The target is Immunity protein 51 from Agromyces, or possibly one domain of it.

Target sequence: MAVFDESANDSTSYPPCVLHDARGESGQVFLAFSETAYTTLGALGYPTDGHAMRSFVIAAREHAGLDGEPDNIVYEAEFDQCFLIIDDLAAADTTASVISRAFDDPSTLERIASAATEHSR

Starting minibinder sequence: RISFLLAFPAPSDEALAERVREIVEETGFPPEIRVRPRPDFLLLFYRRERGAEPDPREAARDALPAELRERLLREAGLDLSGSGLFVMSADR

Structure prediction before any mutation:
Amino acid sequence: MAVFDESANDSTSYPPCVLHDARGESGQVFLAFSETAYTTLGALGYPTDGHAMRSFVIAAREHAGLDGEPDNIVYEAEFDQCFLIIDDLAAADTTASVISRAFDDPSTLERIASAATEHSR
Amino acid sequence: RISFLLAFPAPSDEALAERVREIVEETGFPPEIRVRPRPDFLLLFYRRERGAEPDPREAARDALPAELRERLLREAGLDLSGSGLFVMSADR
Repeated sequence: MAVFDESANDSTSYPPCVLHDARGESGQVFLAFSETAYTTLGALGYPTDGHAMRSFVIAAREHAGLDGEPDNIVYEAEFDQCFLIIDDLAAADTTASVISRAFDDPSTLERIASAATEHSR
Repeated sequence: RISFLLAFPAPSDEALAERVREIVEETGFPPEIRVRPRPDFLLLFYRRERGAEPDPREAARDALPAELRERLLREAGLDLSGSGLFVMSADR
């Protein structure tokens, strides 16, 4: 669905993030990740399960000087996926932007992944 | 195997989540399903053998037995064909 229903999902503004605007249903925005996000981190030796992605996102926000676990973000991690339920559109855009920029810069990506590994200990 | 994340737009609580878990058990669905209530969504996470369907929404639906899908709609109000359903899949 994410690949074929782009009117419901935004997979192009902040790759490899996928934003889903659920504000019509609940006032919330979902932030999820394409397979590219997981396989790119996996190529660096970082784990590709949902809990590892949660740790990565927390570290990415902290790298940008943000609170890794603010009250307006709920992390949902299970099996091979993580997604975020975000109460605020600005927080969703900021988080997606931080992550997308990290994936555009290999040294930043590696630094954040290293920090995330220390969190998961 | 392929894993699915579904978010159903529905008011939910632990009672609804427990009812869904009961339906899953009664229909014989393997215990590789997690049910998590949130105020405005019910979340399902599950794994199944990879099918042929490339569309994540259709693949997620096809991965569930027909009896389970019917009971989820009839008894819990969870419509897998609903327009507000969020679906992501992972095939790694």

Every structure and outcome here is a prediction, and none rests on a binding measurement.

## Trial 1

Q: How does the starting binder fare with Leu43 to Val, Pro56 to Gly, Phe86 to Thr and Arg92 to Ile?

A: It becomes a far poorer predicted binder, so the starting design remains the incumbent, the best so far. There, Leu43 lies against target Glu76 and Phe83, Phe86 meets target His20 and Phe30, and Arg92 forms a salt bridge with target Glu35. Smaller side chains and a lost charge could weaken all these contacts, but the variant cannot be placed reliably on the target.

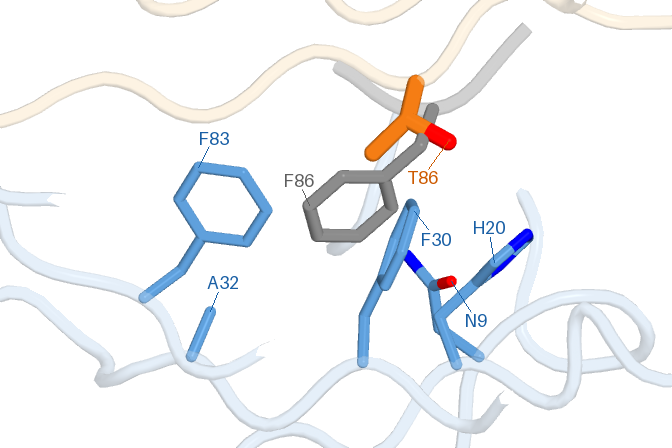
Binder Phe86 to Thr is laid onto the earlier pose near target His20 and Phe30, with the old side chain gray, the new one orange and target residues blue. Here and below, any dashes link polar atoms that lie close in one sampled model; the description keeps to bonds found in a majority of the models.

## Trial 2

Q: What follows from Leu5 to Phe, Asp40 to Gly, Ala52 to Val and Phe86 to Lys in the binder?

A: The variant comes out far behind in the prediction and is dropped. In the incumbent, Leu5 touches target Phe83, Asp40 touches target Ser26, and Phe86 rests against target His20 and Phe30. Added bulk at position 5 or a positive charge at 86 may suit this aromatic surface poorly, though there is no dependable model of the new contacts.

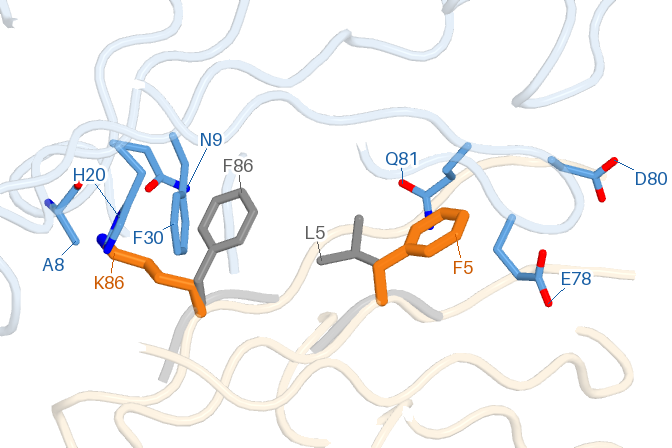
Binder Phe86 to Lys and Leu5 to Phe are overlaid on the earlier pose, with target His20, Phe30 and Gln81.

## Trial 3

Q: What does binder Met88 to Ile do on its own?

A: It underperforms badly in silico, and the incumbent stays. Met88, on the binder's fourth strand, touches target Ala32 and makes a backbone hydrogen bond to target Gln81. Isoleucine is also hydrophobic, but branches close to the backbone and is less flexible. The variant's position on the target is uncertain, so contacts do not explain the cost in this sequence.

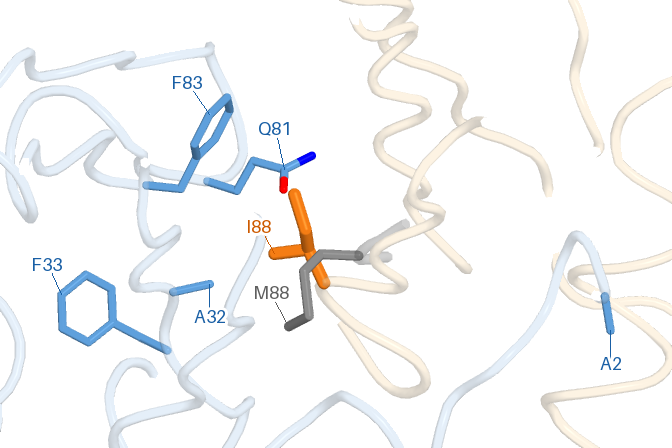
Binder Met88 to Ile is shown with target Ala32, Gln81 and Phe83.

## Trial 4

Q: The binder takes Phe4 to Leu, Leu5 to Trp, Phe41 to Leu and Arg92 to Leu. How does it compare?

A: This is a much poorer predicted binder and is set aside. The incumbent's terminal Arg92 pairs with target Glu35 and hydrogen-bonds to the backbone of target Thr48 and Asp80, which a leucine side chain cannot do. Binder Phe41 also gives up a ring that met target Phe30. Either could matter, but no trustworthy complex emerges and no substitution is isolated.

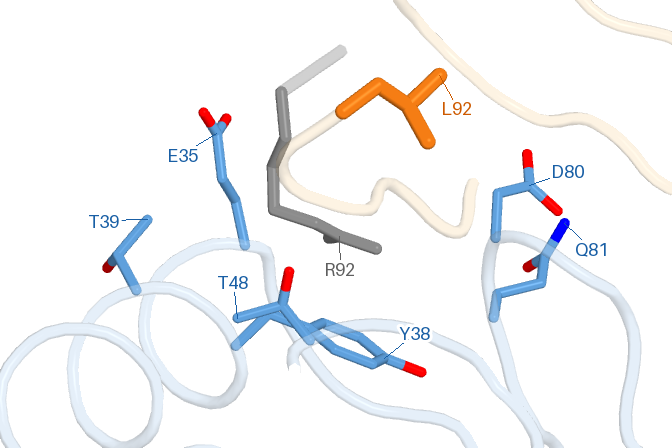
Binder Arg92 to Leu appears with target Glu35, Tyr38, Thr48 and Asp80.

## Trial 5

Q: What is the effect of binder Leu5 to Trp, Arg34 to Ile, Leu43 to Tyr and Ala90 to His?

A: The prediction puts this variant far behind, leaving the incumbent in place. Binder Leu5 and Leu43 both touch target Phe83, so two large rings might crowd that spot. Isoleucine also cannot replace the salt bridge from binder Arg34 to target Glu78. Both ideas are inferred from the old contacts, as the new arrangement is unresolved.

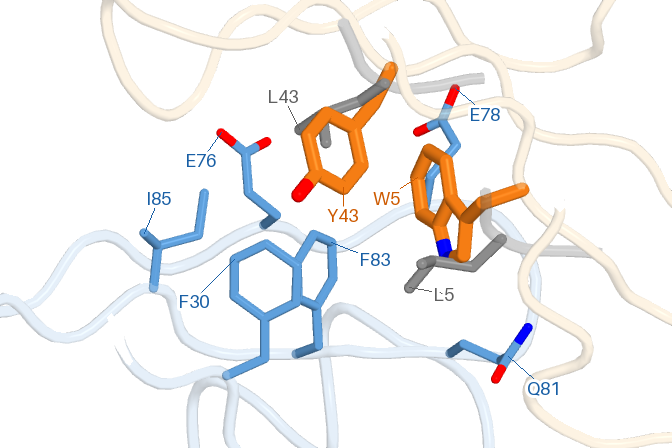
Binder Leu43 to Tyr and Leu5 to Trp are laid onto the earlier pose near target Glu76, Phe83 and Ile85.

## Trial 6

Q: How does the single binder substitution Phe4 to Gln fare?

A: It underperforms in silico and is not kept. Either side chain at this first-strand position only grazes target Gln81. Elsewhere, binder Arg34 loses contact with target Phe79, which suggests an indirect effect on how the binder's sheet sits.

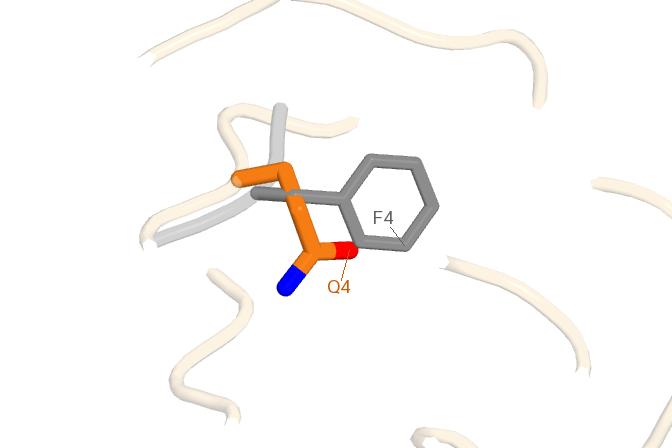
Binder Phe4 to Gln is shown with the old binder laid onto the new pose and no target residue near enough to draw.

## Trial 7

Q: What happens with Leu5 to Met, Pro31 to Asp, Phe86 to Glu and Ser89 to Ala in the binder?

A: The variant is a better predicted binder and becomes the incumbent, carrying all four substitutions forward. Where Leu5 reached only target Phe83, the longer, flexible Met5 also reaches target Phe30 and Ile85. Binder Glu86 hydrogen-bonds to target His20, as phenylalanine could not, and lies against target Ala22, Glu25 and Phe30. Binder Ala89 makes a backbone hydrogen bond to target Asn9, while loop position 31 has no lasting contact before or after.

The binder also shifts: its Ser3 and Glu32 gain contacts with target Gln81 and Phe79, while its Asp40, Phe41 and Leu43 leave target Ser26, Phe30 and Phe83, respectively. Wider hydrophobic contact at position 5 and the new hydrogen bonds plausibly help, but the credit belongs to the group.

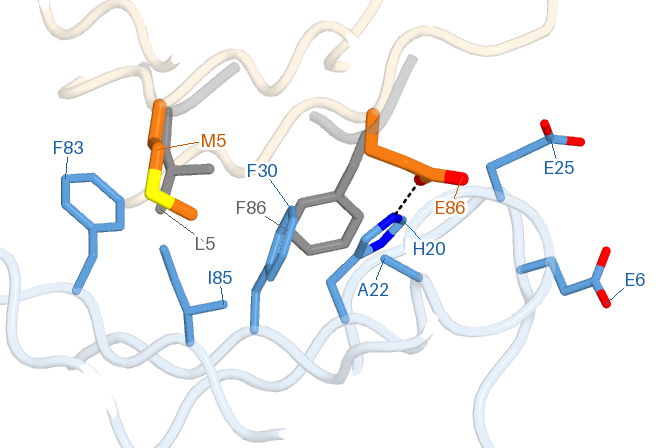
Binder Phe86 to Glu and Leu5 to Met are shown near target His20, Phe30, Phe83 and Ile85, with the old binder laid onto the new pose.

## Trial 8

Q: How does the incumbent respond to Ser3 to Asp, Arg34 to Phe, Arg36 to Ser and Gly84 to Gln?

A: The variant falls far behind in the prediction and is discarded. On the binder's second strand, Arg34 formed a salt bridge with target Glu78, and Arg36 with target Glu76 and Glu78. Phe34 keeps surface contact and Ser36 hydrogen-bonds to target Glu76, but the charge pairing is gone. Binder Asp3 adds a negative charge beside target Gln81 and Phe83. A poorer match to this acidic region is the likely cause.

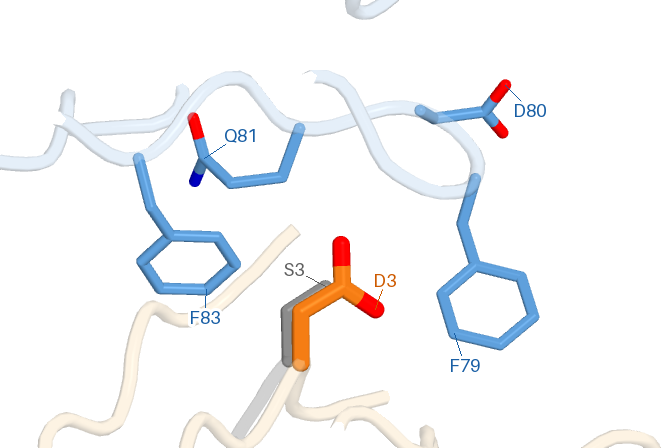
Binder Ser3 to Asp is drawn with target Phe79, Asp80, Gln81 and Phe83.

## Trial 9

Q: What comes of binder Met5 to Ile, Glu32 to Lys, Arg47 to Tyr and Met88 to Ala?

A: A far poorer predicted binder results, so the incumbent holds. Its Met88 occupies a largely hydrophobic patch including target Val18, Phe30, Ala32 and Phe83, whereas the small Ala88 makes no steady contact. Binder Ile5 retains only target Phe30, Lys32 leaves target Phe79, and Tyr47 lacks the salt bridge to target Asp80. The binder also sits differently, so these losses cannot be weighed separately.

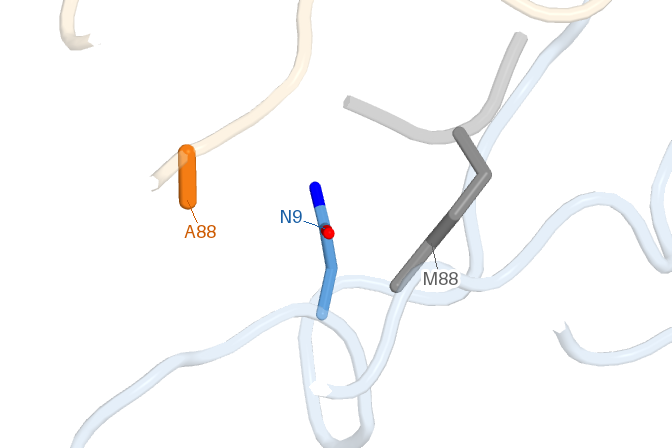
Binder Met88 to Ala is shown with target Asn9, the old binder being laid onto the new pose.

## Trial 10

Q: Where do Phe8 to Ala, Glu32 to Phe, Glu86 to Asp and Ala89 to Asn leave the binder?

A: They leave it far behind in the prediction, and none is retained. Aspartate keeps the charge of binder Glu86 but may be too short to reach target His20. Binder Phe8 has no regular target contact, so any cost there might involve the binder's own fold. Without a reliable complex, both remain conjecture.

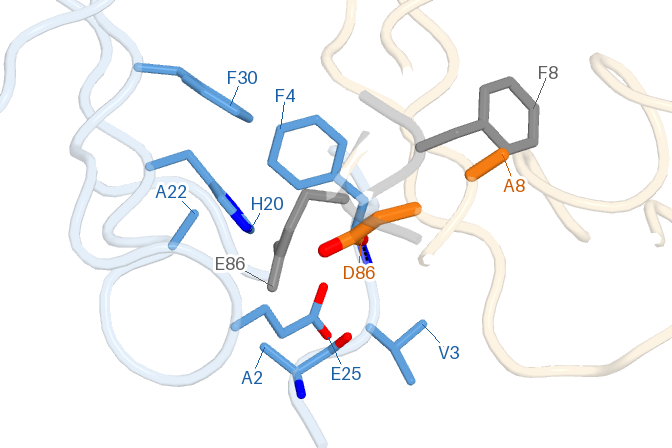
Binder Glu86 to Asp and Phe8 to Ala appear with target His20, Ala22, Glu25 and Phe30.

## Trial 11

Q: What do binder Met5 to Leu, Phe45 to Arg, Ala90 to Gln and Arg92 to Thr do together?

A: They underperform heavily in silico, and the incumbent is unchanged. Its Phe45 lies across target Glu76, Glu78 and Phe83; arginine might suit the acids but sacrifices the aromatic contact. Threonine lacks the reach and charge that link binder Arg92 to target Glu35. The variant has no convincing placement against which to check these ideas.

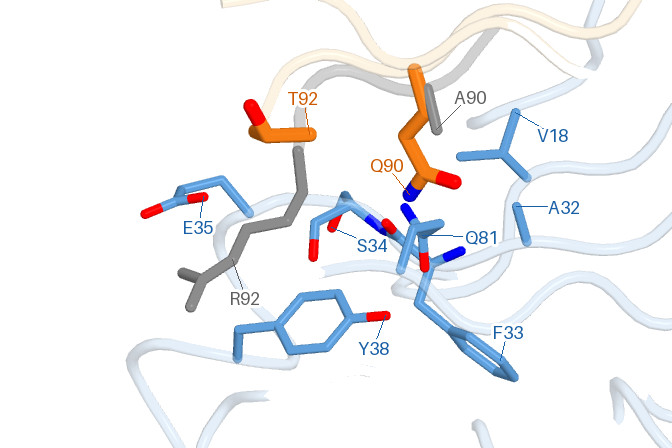
Binder Arg92 to Thr and Ala90 to Gln are overlaid on the earlier pose near target Glu35, Tyr38 and Gln81.

## Trial 12

Q: How does binder Phe45 to Ile compare when made alone?

A: It comes out about level in the prediction, and the incumbent keeps Phe45. From the binder's third strand, isoleucine touches target Glu76, Glu78 and Phe83 just as phenylalanine does. Hydrophobic bulk therefore seems sufficient here, with or without a ring.

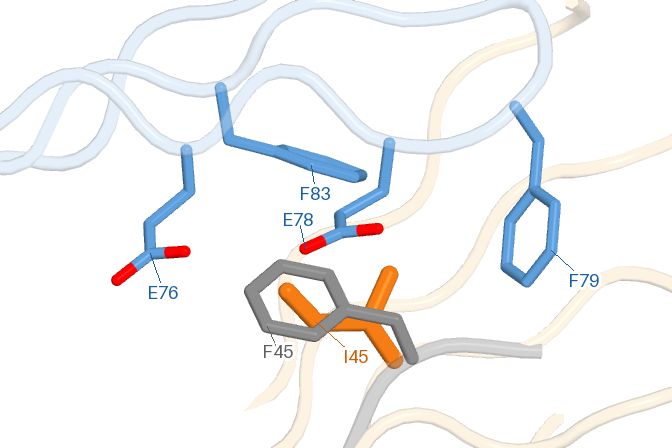
Binder Phe45 to Ile is shown with target Glu76, Glu78, Phe79 and Phe83.

## Trial 13

Q: The binder receives Met5 to Ile, Glu32 to Leu, Gly84 to Phe and Asp91 to Asn. What is the result?

A: It is a much poorer predicted binder and goes no further. Isoleucine may not span target Phe30, Phe83 and Ile85 as Met5 does. Binder Gly84 only brushes target Glu25, but a bulky replacement could strain its loop. The modelled complex is too uncertain to assign a cause.

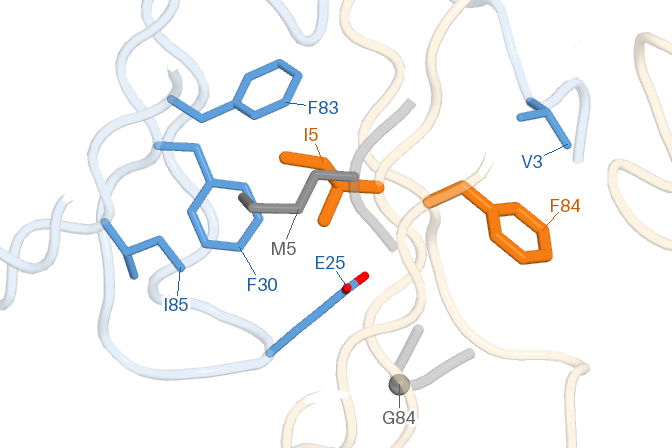
Binder Met5 to Ile and Gly84 to Phe are drawn with target Glu25, Phe30, Phe83 and Ile85.

## Trial 14

Q: What follows from binder Ala7 to Phe, Glu32 to Tyr, Phe41 to Gly and Ala89 to Asn?

A: In silico the variant underperforms by a wide margin, so the incumbent stands. Its small Ala7 already touches target Phe30, perhaps leaving little room for a ring. Glycine at binder position 41 removes a side chain that met target Gln28, and it generally destabilizes strands. The new contacts cannot be established.

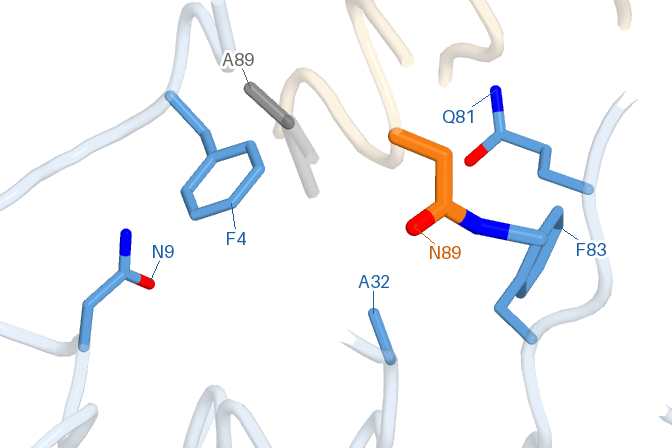
Binder Ala89 to Asn appears with target Asn9, Ala32, Gln81 and Phe83.

## Trial 15

Q: What does Glu32 to Asp do to the binder?

A: Predicted binding is about the same, and the substitution is not adopted. The shorter acid still touches target Phe79 from its loop. Binder Phe41 loses contact with target Gln28 at no evident cost.

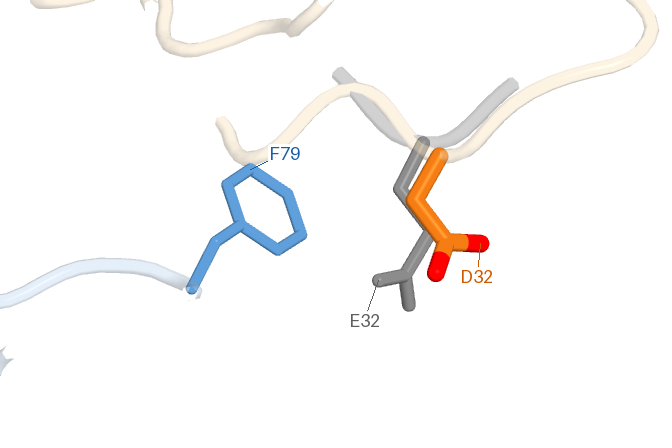
Binder Glu32 to Asp is shown beside target Phe79.

## Trial 16

Q: How does binder Glu32 to Ala fare?

A: It roughly ties in silico, so Glu32 stays. Alanine gives up the contact with target Phe79, and the binder's arginines rearrange: Arg34 gains a salt bridge to target Glu76, while Arg38 loses its own and Arg36 loses one to target Glu78. The side chain at position 32 appears to contribute little overall.

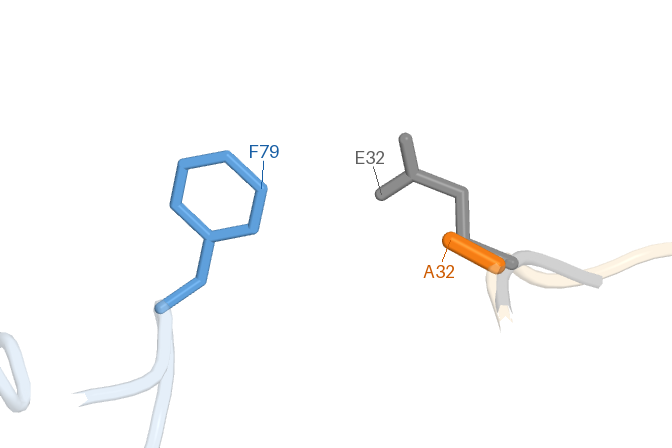
Binder Glu32 to Ala is drawn with target Phe79.

## Trial 17

Q: What happens when Met88 to Ile is made in the present incumbent?

A: The variant outperforms in silico and becomes the new incumbent. Ile88 meets the same target residues as Met88: Val18, Leu19, His20, Phe30, Leu31, Ala32 and Phe83. Target Asn9 gains a contact with binder Pro56 and a backbone hydrogen bond with binder Val87. Isoleucine favors strand geometry and may steady the fourth strand while filling the patch.

The same substitution came out far behind in Trial 3, when Met88 touched only Ala32 within this target patch. Its value depends on the surrounding sequence, possibly because the Trial 7 substitutions seat the strand differently.

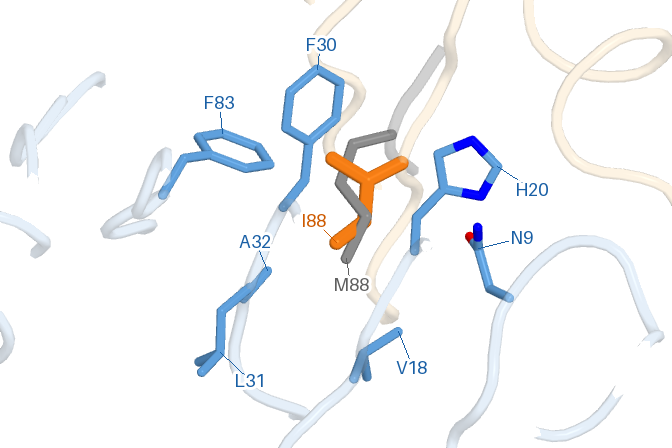
Binder Met88 to Ile is shown with target Asn9, Val18, Phe30, Ala32 and Phe83.

## Trial 18

Q: What is the effect of binder Arg92 to Tyr?

A: This is a poorer predicted binder, and the incumbent keeps Arg92. Arginine forms a salt bridge with target Glu35, lies against target Tyr38 and Asp80, and hydrogen-bonds to target Thr48 and Asp80. Tyrosine merely touches Asp80. As the substitution is isolated, losing that polar network is the probable reason.

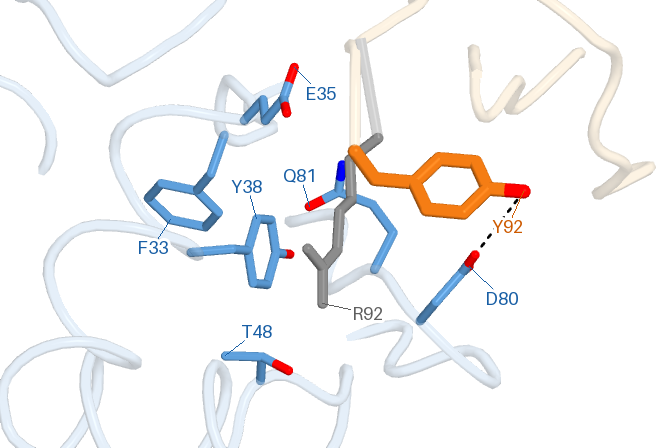
Binder Arg92 to Tyr appears with target Glu35, Tyr38, Thr48 and Asp80.

## Trial 19

Q: How does the binder do with Leu6 to Arg, Glu32 to Tyr, Pro56 to Glu and Glu86 to Ile?

A: It comes out far behind in the prediction, and the incumbent remains. Isoleucine cannot reproduce the hydrogen bond from binder Glu86 to target His20, and replacing Pro56 may disturb contact with target Ala8 and Asn9. Binder Leu6 has no persistent target contact, though a charge there might upset the fold. No reliable arrangement is available to separate these possibilities.

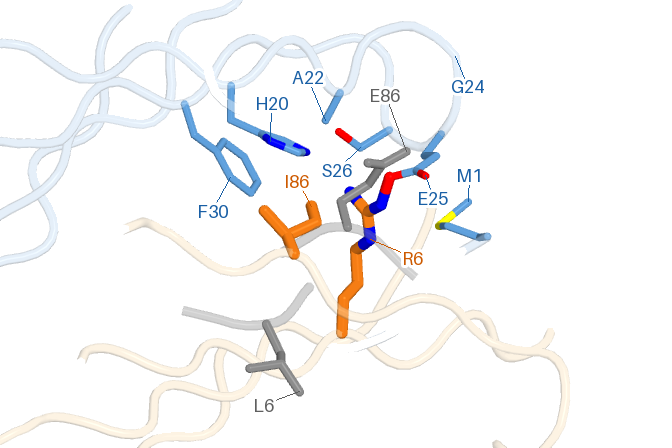
Binder Glu86 to Ile and Leu6 to Arg are drawn with target His20, Ala22 and Phe30.

## The final design

The overall best is the Trial 17 design, a far better predicted binder than the start, with a confidently modelled interface. It carries Leu5 to Met, Pro31 to Asp, Phe86 to Glu, Met88 to Ile and Ser89 to Ala.

Final sequence: RISFMLAFPAPSDEALAERVREIVEETGFPDEIRVRPRPDFLLLFYRRERGAEPDPREAARDALPAELRERLLREAGLDLSGSGLEVIAADR

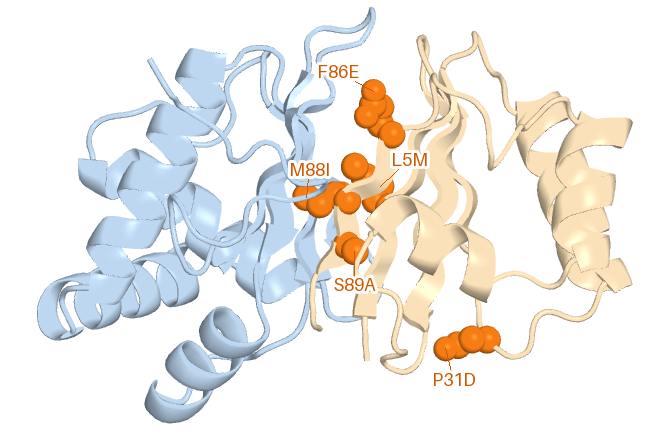
The whole final complex shows the target in pale blue and the binder in pale orange, with side chains that differ from the start as orange spheres.

## What the predictions favor

The predictions favor medium-sized hydrophobic side chains over target Phe30 and Phe83, supplied by binder Met5 and Ile88. Isoleucine at 88 helps only in the sequence carrying the Trial 7 substitutions. Binder position 45 accepts Phe or Ile, and position 32 tolerates Glu, Asp or Ala.

Around this center, they favor complementary polar groups: binder Arg34, Arg36 and Arg38 facing target Glu76 and Glu78, binder Glu86 hydrogen-bonding to target His20, and backbone hydrogen bonds from binder Val87 and Ala89 to target Asn9. Binder position 92 does best with the long, positive arginine among target Glu35, Thr48 and Asp80, a preference backed by a single substitution.

The other cautions come mostly from grouped substitutions and are less certain. In the binder, the predictions argue against large rings at positions 5 and 7, alanine at 88, replacing Glu86 and removing the second-strand arginines. They also disfavor glutamine in place of binder Phe4, even though that position scarcely reaches the target.